# Fitting a nanobody to MazF3

On the endoribonuclease MazF3, a patch of loops and short strands lies beside a helix, offering nonpolar side chains, exposed backbone and acidic groups. This is the surface our nanobody covers, with CDR2 over the loops and strands and CDR3 against the helix. The structures and binding effects described here come from computation, so treat them as plausible estimates rather than measurements.

Target sequence: MRPIHIAQLDKARPVLILTREVVRPHLTNVTVAPITTTVRGLATEVPVDAVNGLNQPSVVSCDNTQTIPVCDLGRQIGYLLASQEPALAEAIGNAFDLDWVVA

Starting nanobody: QLQLVESGGGLVQPGGSLRLSCEASGFTISGEVMYWYRQAPGKQRELVAFIWTTGSAYYADSVKGRFTISRDNAKNTVYLQMNSLRPEDTAIYYCVTKAVSDGRYGKYWGKGTPVTVSS

The predicted pose of the binder on its target:
């Protein structure tokens, strides 16, 4: 399951870790998507809530992905469920205009 | 096999009300975010509303205050209560979820239920 942490961005915000967990211990930077209660209804958003460790209904904003120093990553507060990974894949694909052709 | 079946659409006069239902099978909605989309003739599909697993809801600005989404996990069913209907609400309404079925991730759409608002 993909971890959710507090991170220091423009201010302290929840973030979803996008960088693969197997390589994270070896890196000095990590790519994250911020989590916000400001919902716009976009195909680039993934709904998350208390099941994921958020205290309010929120969305992962895949339009606002960032690479930050690991030192700006705070404590873990939850995780994205394995069942939610397909929604994340779609949101990332929409955010970067990826082709979803399936062989 | 994951299926979504919408019902409750029809012809209604402006100012009228309809309640749409979406019965799910092949998965349990209790752990899923459920969506209503609509598509008017010649228009792109647009998001109408969605409901978090906890029961909180998001509404598009065009329907806020008039439409209410709800879920009944025991009946594996999602509802859309549409009040104060306007001609611009005329569309085919689709129930949608994002899930894995038969080892494949997808956005799963119901067949749609047509709603016509006309005098």
């Amino acid at each position: 399951m993909r971890p959710i942490h507090i991170a220091q961005l423009d201010k302290a915000r929840p973030v979803l870790i996008l960088t693969r967990e197997v390589v994270r211990p070896h890196l000095t930077n990590v790519t994250v998507a911020p989590i916000t209660t400001t919902v716009r209804g976009l195909a680039t958003e993934v709904p998350v809530d208390a099941v994921n460790g958020l205290n309010q209904p929120s969305v992962v904003s895949c339009d606002n992905t960032q690479t930050i120093p690991v030192c700006d990553l705070g404590r873990q507060i939850g995780y994205l469920l394995a069942s939610q990974e397909p929604a994340l894949a779609e949101a990332i694909g929409n955010a970067f205009d990826l082709d979803w052709v399936v062989a | 096999q994951l299926q979504l079946v919408e019902s409750g659409g029809g012809l209604v006069q402006p100012g009228g009300s309809l309640r749409l239902s979406c019965e799910a099978s092949g998965f349990t909605i209790s752990g899923e975010v459920m969506y209503w989309y609509r598509q008017a003739p010649g228009k792109q599909r647009e998001l109408v509303a969605f409901i978090w697993t906890t029961g909180s809801a998001y509404y598009a600005d065009s329907v806020k205050g008039r439409f209410t989404i709800s879920r009944d996990n025991a009946k594996n069913t999602v509802y859309l209560q549409m009040n104060s209907l306007r001609p611009e609400d005329t569309a085919i309404y689709y129930c949608v979820t994002k899930a894995v079925s038969d080892g494949r991730y997808g956005k799963y759409w119901g067949k749609g239920t047509p709603v016509t608002v006309s005098s």

Residues are numbered sequentially along each chain, without an antibody numbering scheme. Each variant makes one substitution in the incumbent, the best design so far.

## W52→R

What happens if arginine replaces the tryptophan at binder position 52, in CDR2?

Prediction: The substitution is very harmful. W52 lies against target V39, P47, D49, P57 and S58, and hydrogen-bonds to the backbone of V48 and S58. Arginine might seem a good partner for D49, but the variant cannot be reliably placed on the target.

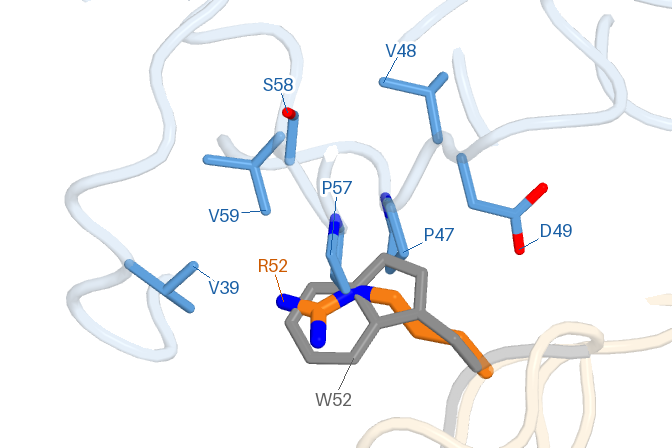
W52→R overlaid on the earlier pose near target P47, D49 and P57, with the old side chain gray, the new one orange and target residues blue. Each close-up shows one of several predicted models, with close polar atoms joined by dashes; the discussion ignores those that don't recur across predictions.

## F50→N

Can asparagine stand in for the nearby CDR2 phenylalanine?

Prediction: This is very harmful, leaving no dependable binding pose. F50 covers target V39 and P47, nonpolar residues that a small polar amide probably shields poorly.

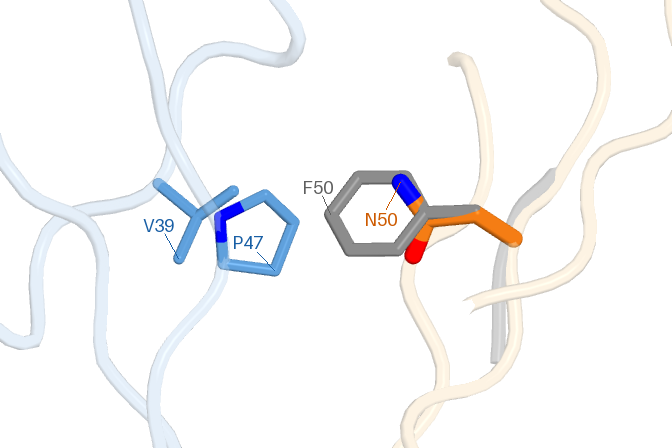
F50→N overlaid on the earlier pose, beside target V39 and P47.

## Y58→Q

How does glutamine fare in place of CDR2's Y58?

Prediction: It is strongly harmful. The tyrosine rests along the target's V39, R40 and G41 loop and hydrogen-bonds to the R40 backbone. Glutamine can form hydrogen bonds too, but it lacks the ring, and no convincing complex emerges.

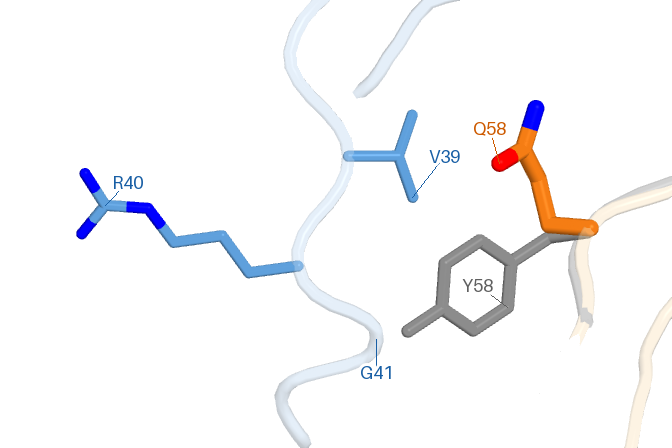
Y58→Q overlaid on the earlier pose, beside target V39, R40 and G41.

## Y58→I

What about a nonpolar isoleucine there?

Prediction: Isoleucine is also very harmful, and the binder's placement becomes uncertain. Hydrophobicity alone apparently cannot replace tyrosine's fit against the loop.

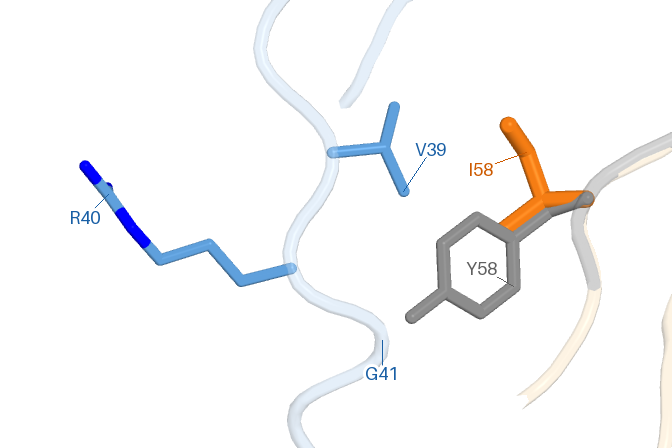
Y58→I with target V39, R40 and G41.

## S56→M

Suppose CDR2's small S56 becomes methionine: what follows?

Prediction: The change is harmful. Both side chains touch target P57, so the extra length finds no new partner. The contacts do not otherwise explain the decline.

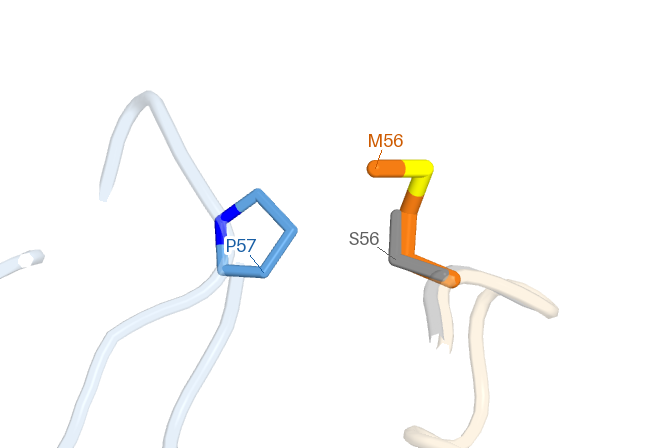
S56→M next to target P57.

## V100→I

Does it matter if V100, in CDR3, grows by one carbon to isoleucine?

Prediction: It is harmless, with no clear gain. Either residue makes a nonpolar contact with P86 on the target helix. The incumbent keeps valine.

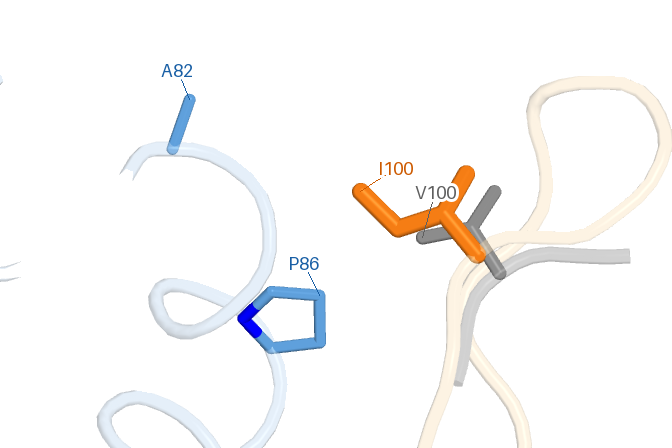
V100→I near target A82 and P86.

## Y58→F

What if binder Y58 loses only its hydroxyl, becoming phenylalanine?

Prediction: The substitution is helpful, and this variant becomes the incumbent. The hydrogen bond to the target's R40 backbone disappears, while the ring still lies along V39, R40 and G41. Alongside glutamine and isoleucine, this suggests that the flat ring is what matters. The hydroxyl's bond may not repay the cost of taking it out of water.

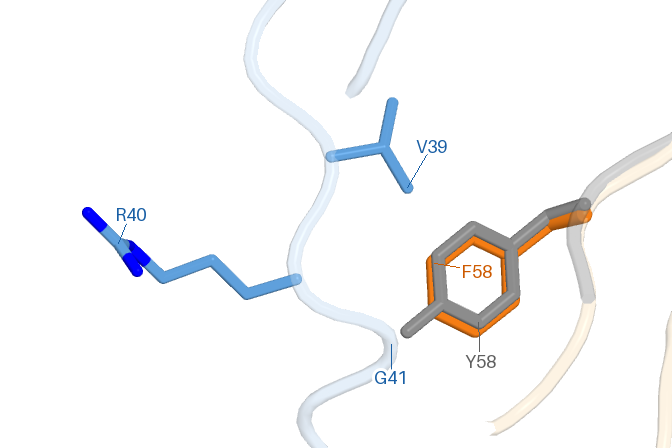
Y58→F against target V39, R40 and G41.

## W52→L

With F58 in place, can leucine serve at binder position 52?

Prediction: Leucine is severely harmful, and no trustworthy pose remains. Although nonpolar, it is probably too small to span target V39, P47 and P57 as tryptophan does, and its side chain cannot hydrogen-bond.

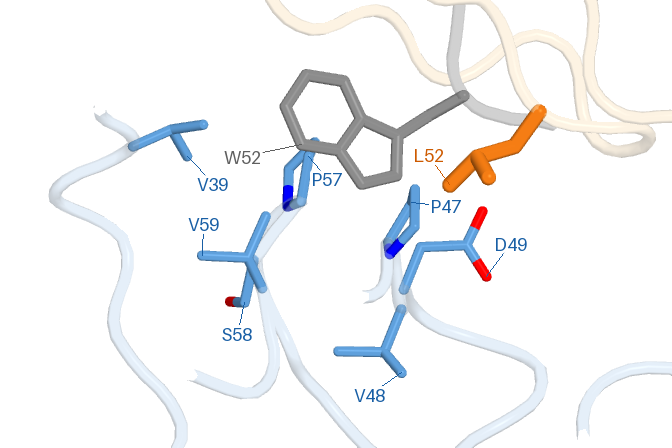
W52→L among target V39, P47, D49 and P57.

## Y105→L

How does leucine compare with tyrosine at position 105 of CDR3?

Prediction: The exchange is harmless, leaving the design about level, so tyrosine stays. Y105 reaches target P86, A87 and E90 in the starting design, but in the incumbent it touches S83 and P86. Leucine retains only P86, which suggests that the ring adds little here.

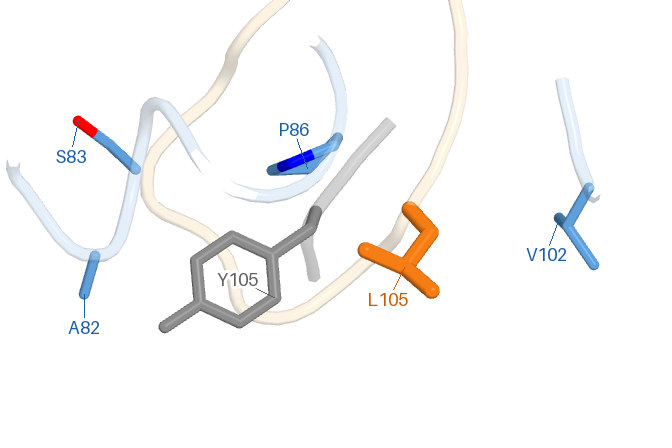
Y105→L near target A82, S83 and P86.

## V33→Y

What comes of enlarging CDR1's V33 to tyrosine?

Prediction: The effect is very harmful. Tyrosine keeps valine's contact with target P47 and adds hydrogen bonds to the P47 backbone, D49 and Q84, while binder F50 picks up target V39. However, binder T53 loses its backbone hydrogen bond to D49. The bulky ring may disturb how CDR2 sits, at a cost the new bonds cannot cover.

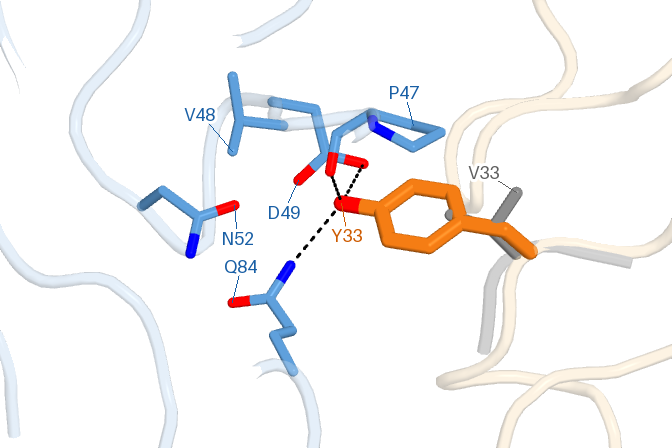
V33→Y beside target P47, D49 and Q84.

## W52→M

Could a flexible methionine fill the place of binder W52?

Prediction: Methionine is highly harmful, giving no reliable arrangement of the two proteins. Flexibility seems a poor replacement for a broad, rigid ring system that also bonds to the target backbone.

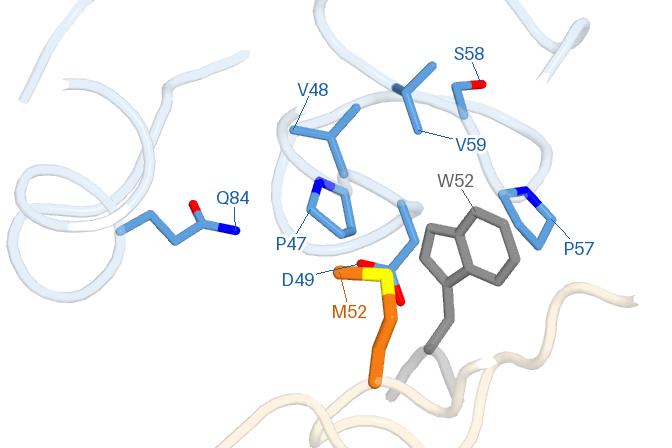
W52→M among target P47, D49, P57 and S58.

## Y105→N

And if binder Y105 becomes a small, polar asparagine?

Prediction: This is helpful, and N105 joins F58 in the incumbent. Tyrosine's contacts with target S83 and P86 vanish, and asparagine only grazes target V102. These contacts do not account for the gain, though a smaller polar residue might let CDR3 settle more easily.

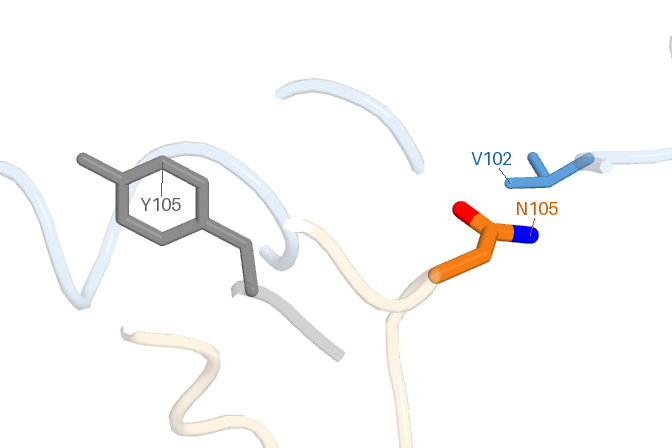
Y105→N near target V102, with the old binder overlaid on the new pose.

## W52→N

What does asparagine do in place of binder W52?

Prediction: Here it is very harmful, and the binding geometry is left unresolved. An amide can donate a hydrogen bond as tryptophan does, but presumably cannot reproduce its packing across target V39, P47 and P57.

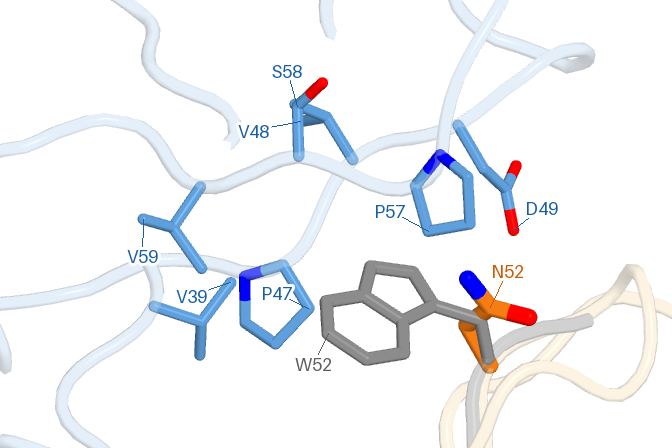
W52→N overlaid on the earlier pose, among target V39, P47, D49 and P57.

## F58→L

Is leucine interchangeable with the binder's F58?

Prediction: The swap is strongly harmful. Phenylalanine's fit along target V39, R40 and G41 gives way to an uncertain pose. Glycine leaves the loop's backbone exposed, which may suit a flat face better than a branched chain.

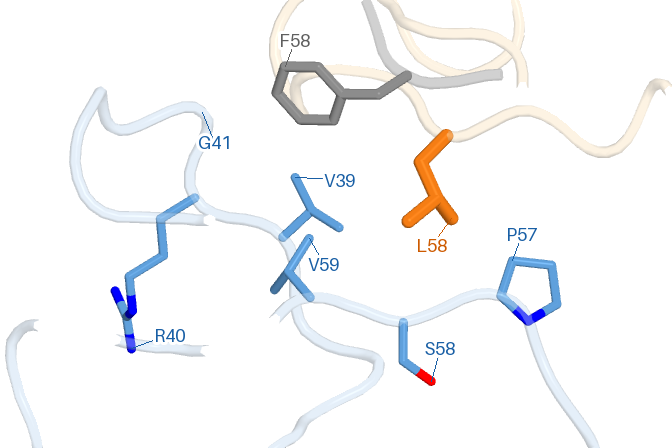
F58→L near target V39, R40, G41 and P57.

## K98→Y

What happens when CDR3's K98 trades its charge for a tyrosine ring?

Prediction: The trade is helpful, and Y98 is carried forward. Lysine touches target A87 and forms a salt bridge with E90, whereas tyrosine covers both P86 and A87 and hydrogen-bonds to E90. Elsewhere, binder Y35 meets target P47, and binder N105 gains contact with P86 and a hydrogen bond to the A82 backbone. The broader fit plausibly outweighs the lost salt bridge.

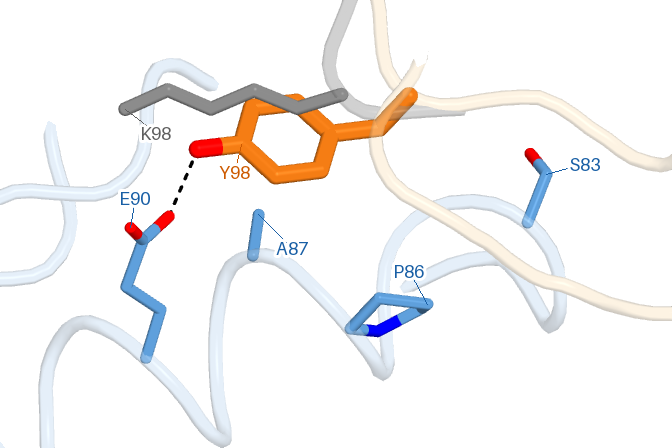
K98→Y against target S83, P86, A87 and E90.

## W52→N alongside Y98

Does the binder respond differently to asparagine at 52 now that it carries Y98?

Prediction: The substitution remains very harmful, again without a credible pose. The added helix contacts apparently cannot make up for tryptophan's hold on the strands and loops.

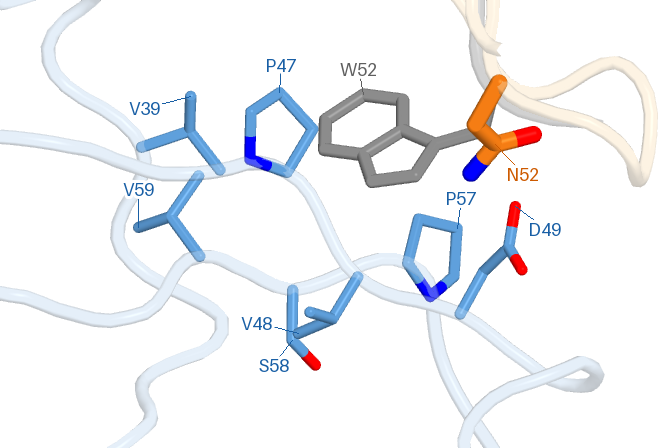
W52→N overlaid on the earlier pose, near target P47, V48, D49 and S58.

## Y98→S

What if serine supplies the hydroxyl at binder position 98?

Prediction: Serine is harmful, so Y98 stays. The packing on target P86 and A87 and the bond to E90 dwindle to a faint touch on S83 and A87. Binder Y35 also loses target P47, V100 loses S83, and N105 loses its bond to A82. Tyrosine's bulk and reach seem to support the surrounding interface.

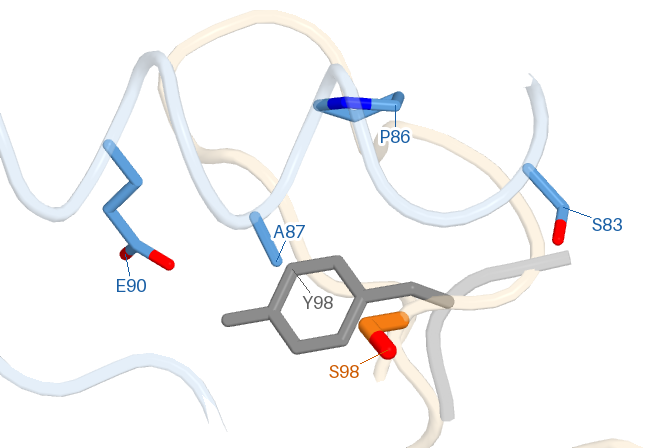
Y98→S beside target S83, P86, A87 and E90.

## F58→V

How does a compact valine fare in place of binder F58?

Prediction: It is severely harmful, with no well-defined complex. Valine probably falls short of the target loop that phenylalanine covers, and it lacks the ring shared by both residues tolerated here.

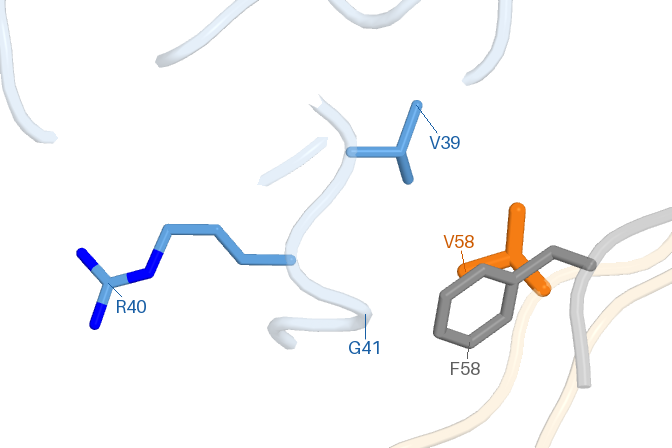
F58→V with target V39, R40 and G41.

## W52→V

And valine in place of binder W52?

Prediction: This too is very harmful, and the binder cannot be positioned with confidence. Valine has neither tryptophan's wide surface nor its side-chain hydrogen-bond donor, and either loss may contribute.

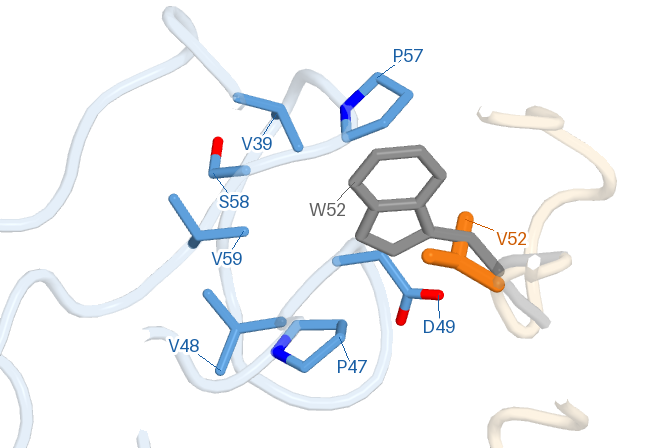
W52→V overlaid on the earlier pose, among target V39, P47, D49 and P57.

## Y58→F + K98→Y + Y105→N

The best design overall carries these three substitutions and is predicted to be a far better binder than the starting nanobody.

Final sequence: QLQLVESGGGLVQPGGSLRLSCEASGFTISGEVMYWYRQAPGKQRELVAFIWTTGSAFYADSVKGRFTISRDNAKNTVYLQMNSLRPEDTAIYYCVTYAVSDGRNGKYWGKGTPVTVSS

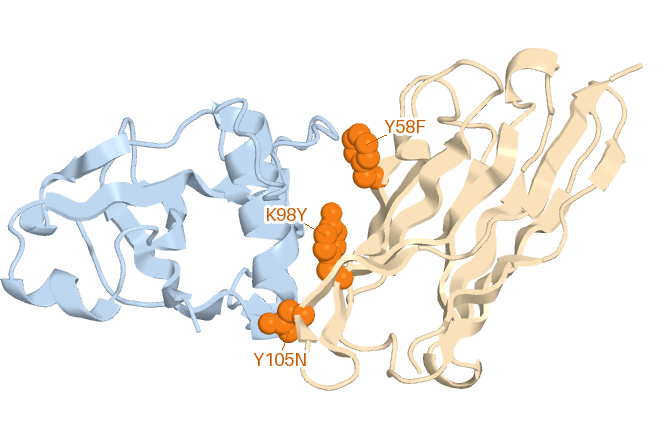
The whole final complex, with the target pale blue, the binder pale orange and the side chains of Y58→F + K98→Y + Y105→N as orange spheres.

## What does MazF3 want from a binder?

Over the loops and strands, the predictions favor three aromatic residues in CDR2. Binder W52 combines broad packing with backbone hydrogen bonds, and no replacement tried is tolerated. Position 58 needs a ring against target V39, R40 and G41, preferably phenylalanine. F50 on target P47 is also worth keeping, although only asparagine is tested against it. Beside these, binder T53 hydrogen-bonds to target D49.

Along the helix, the predictions favor tyrosine at binder position 98, covering target P86 and A87 and reaching E90, while binder K107 keeps a salt bridge to E90. Position 105 does better with asparagine than with tyrosine, and position 100 accepts valine or isoleucine.

The changes to avoid, on this computed evidence, are removing the rings at binder positions 50, 52 and 58, shrinking 98 to serine, and enlarging 33 to tyrosine or 56 to methionine. Well-seated rings appear to matter more on this surface than extra hydrogen bonds.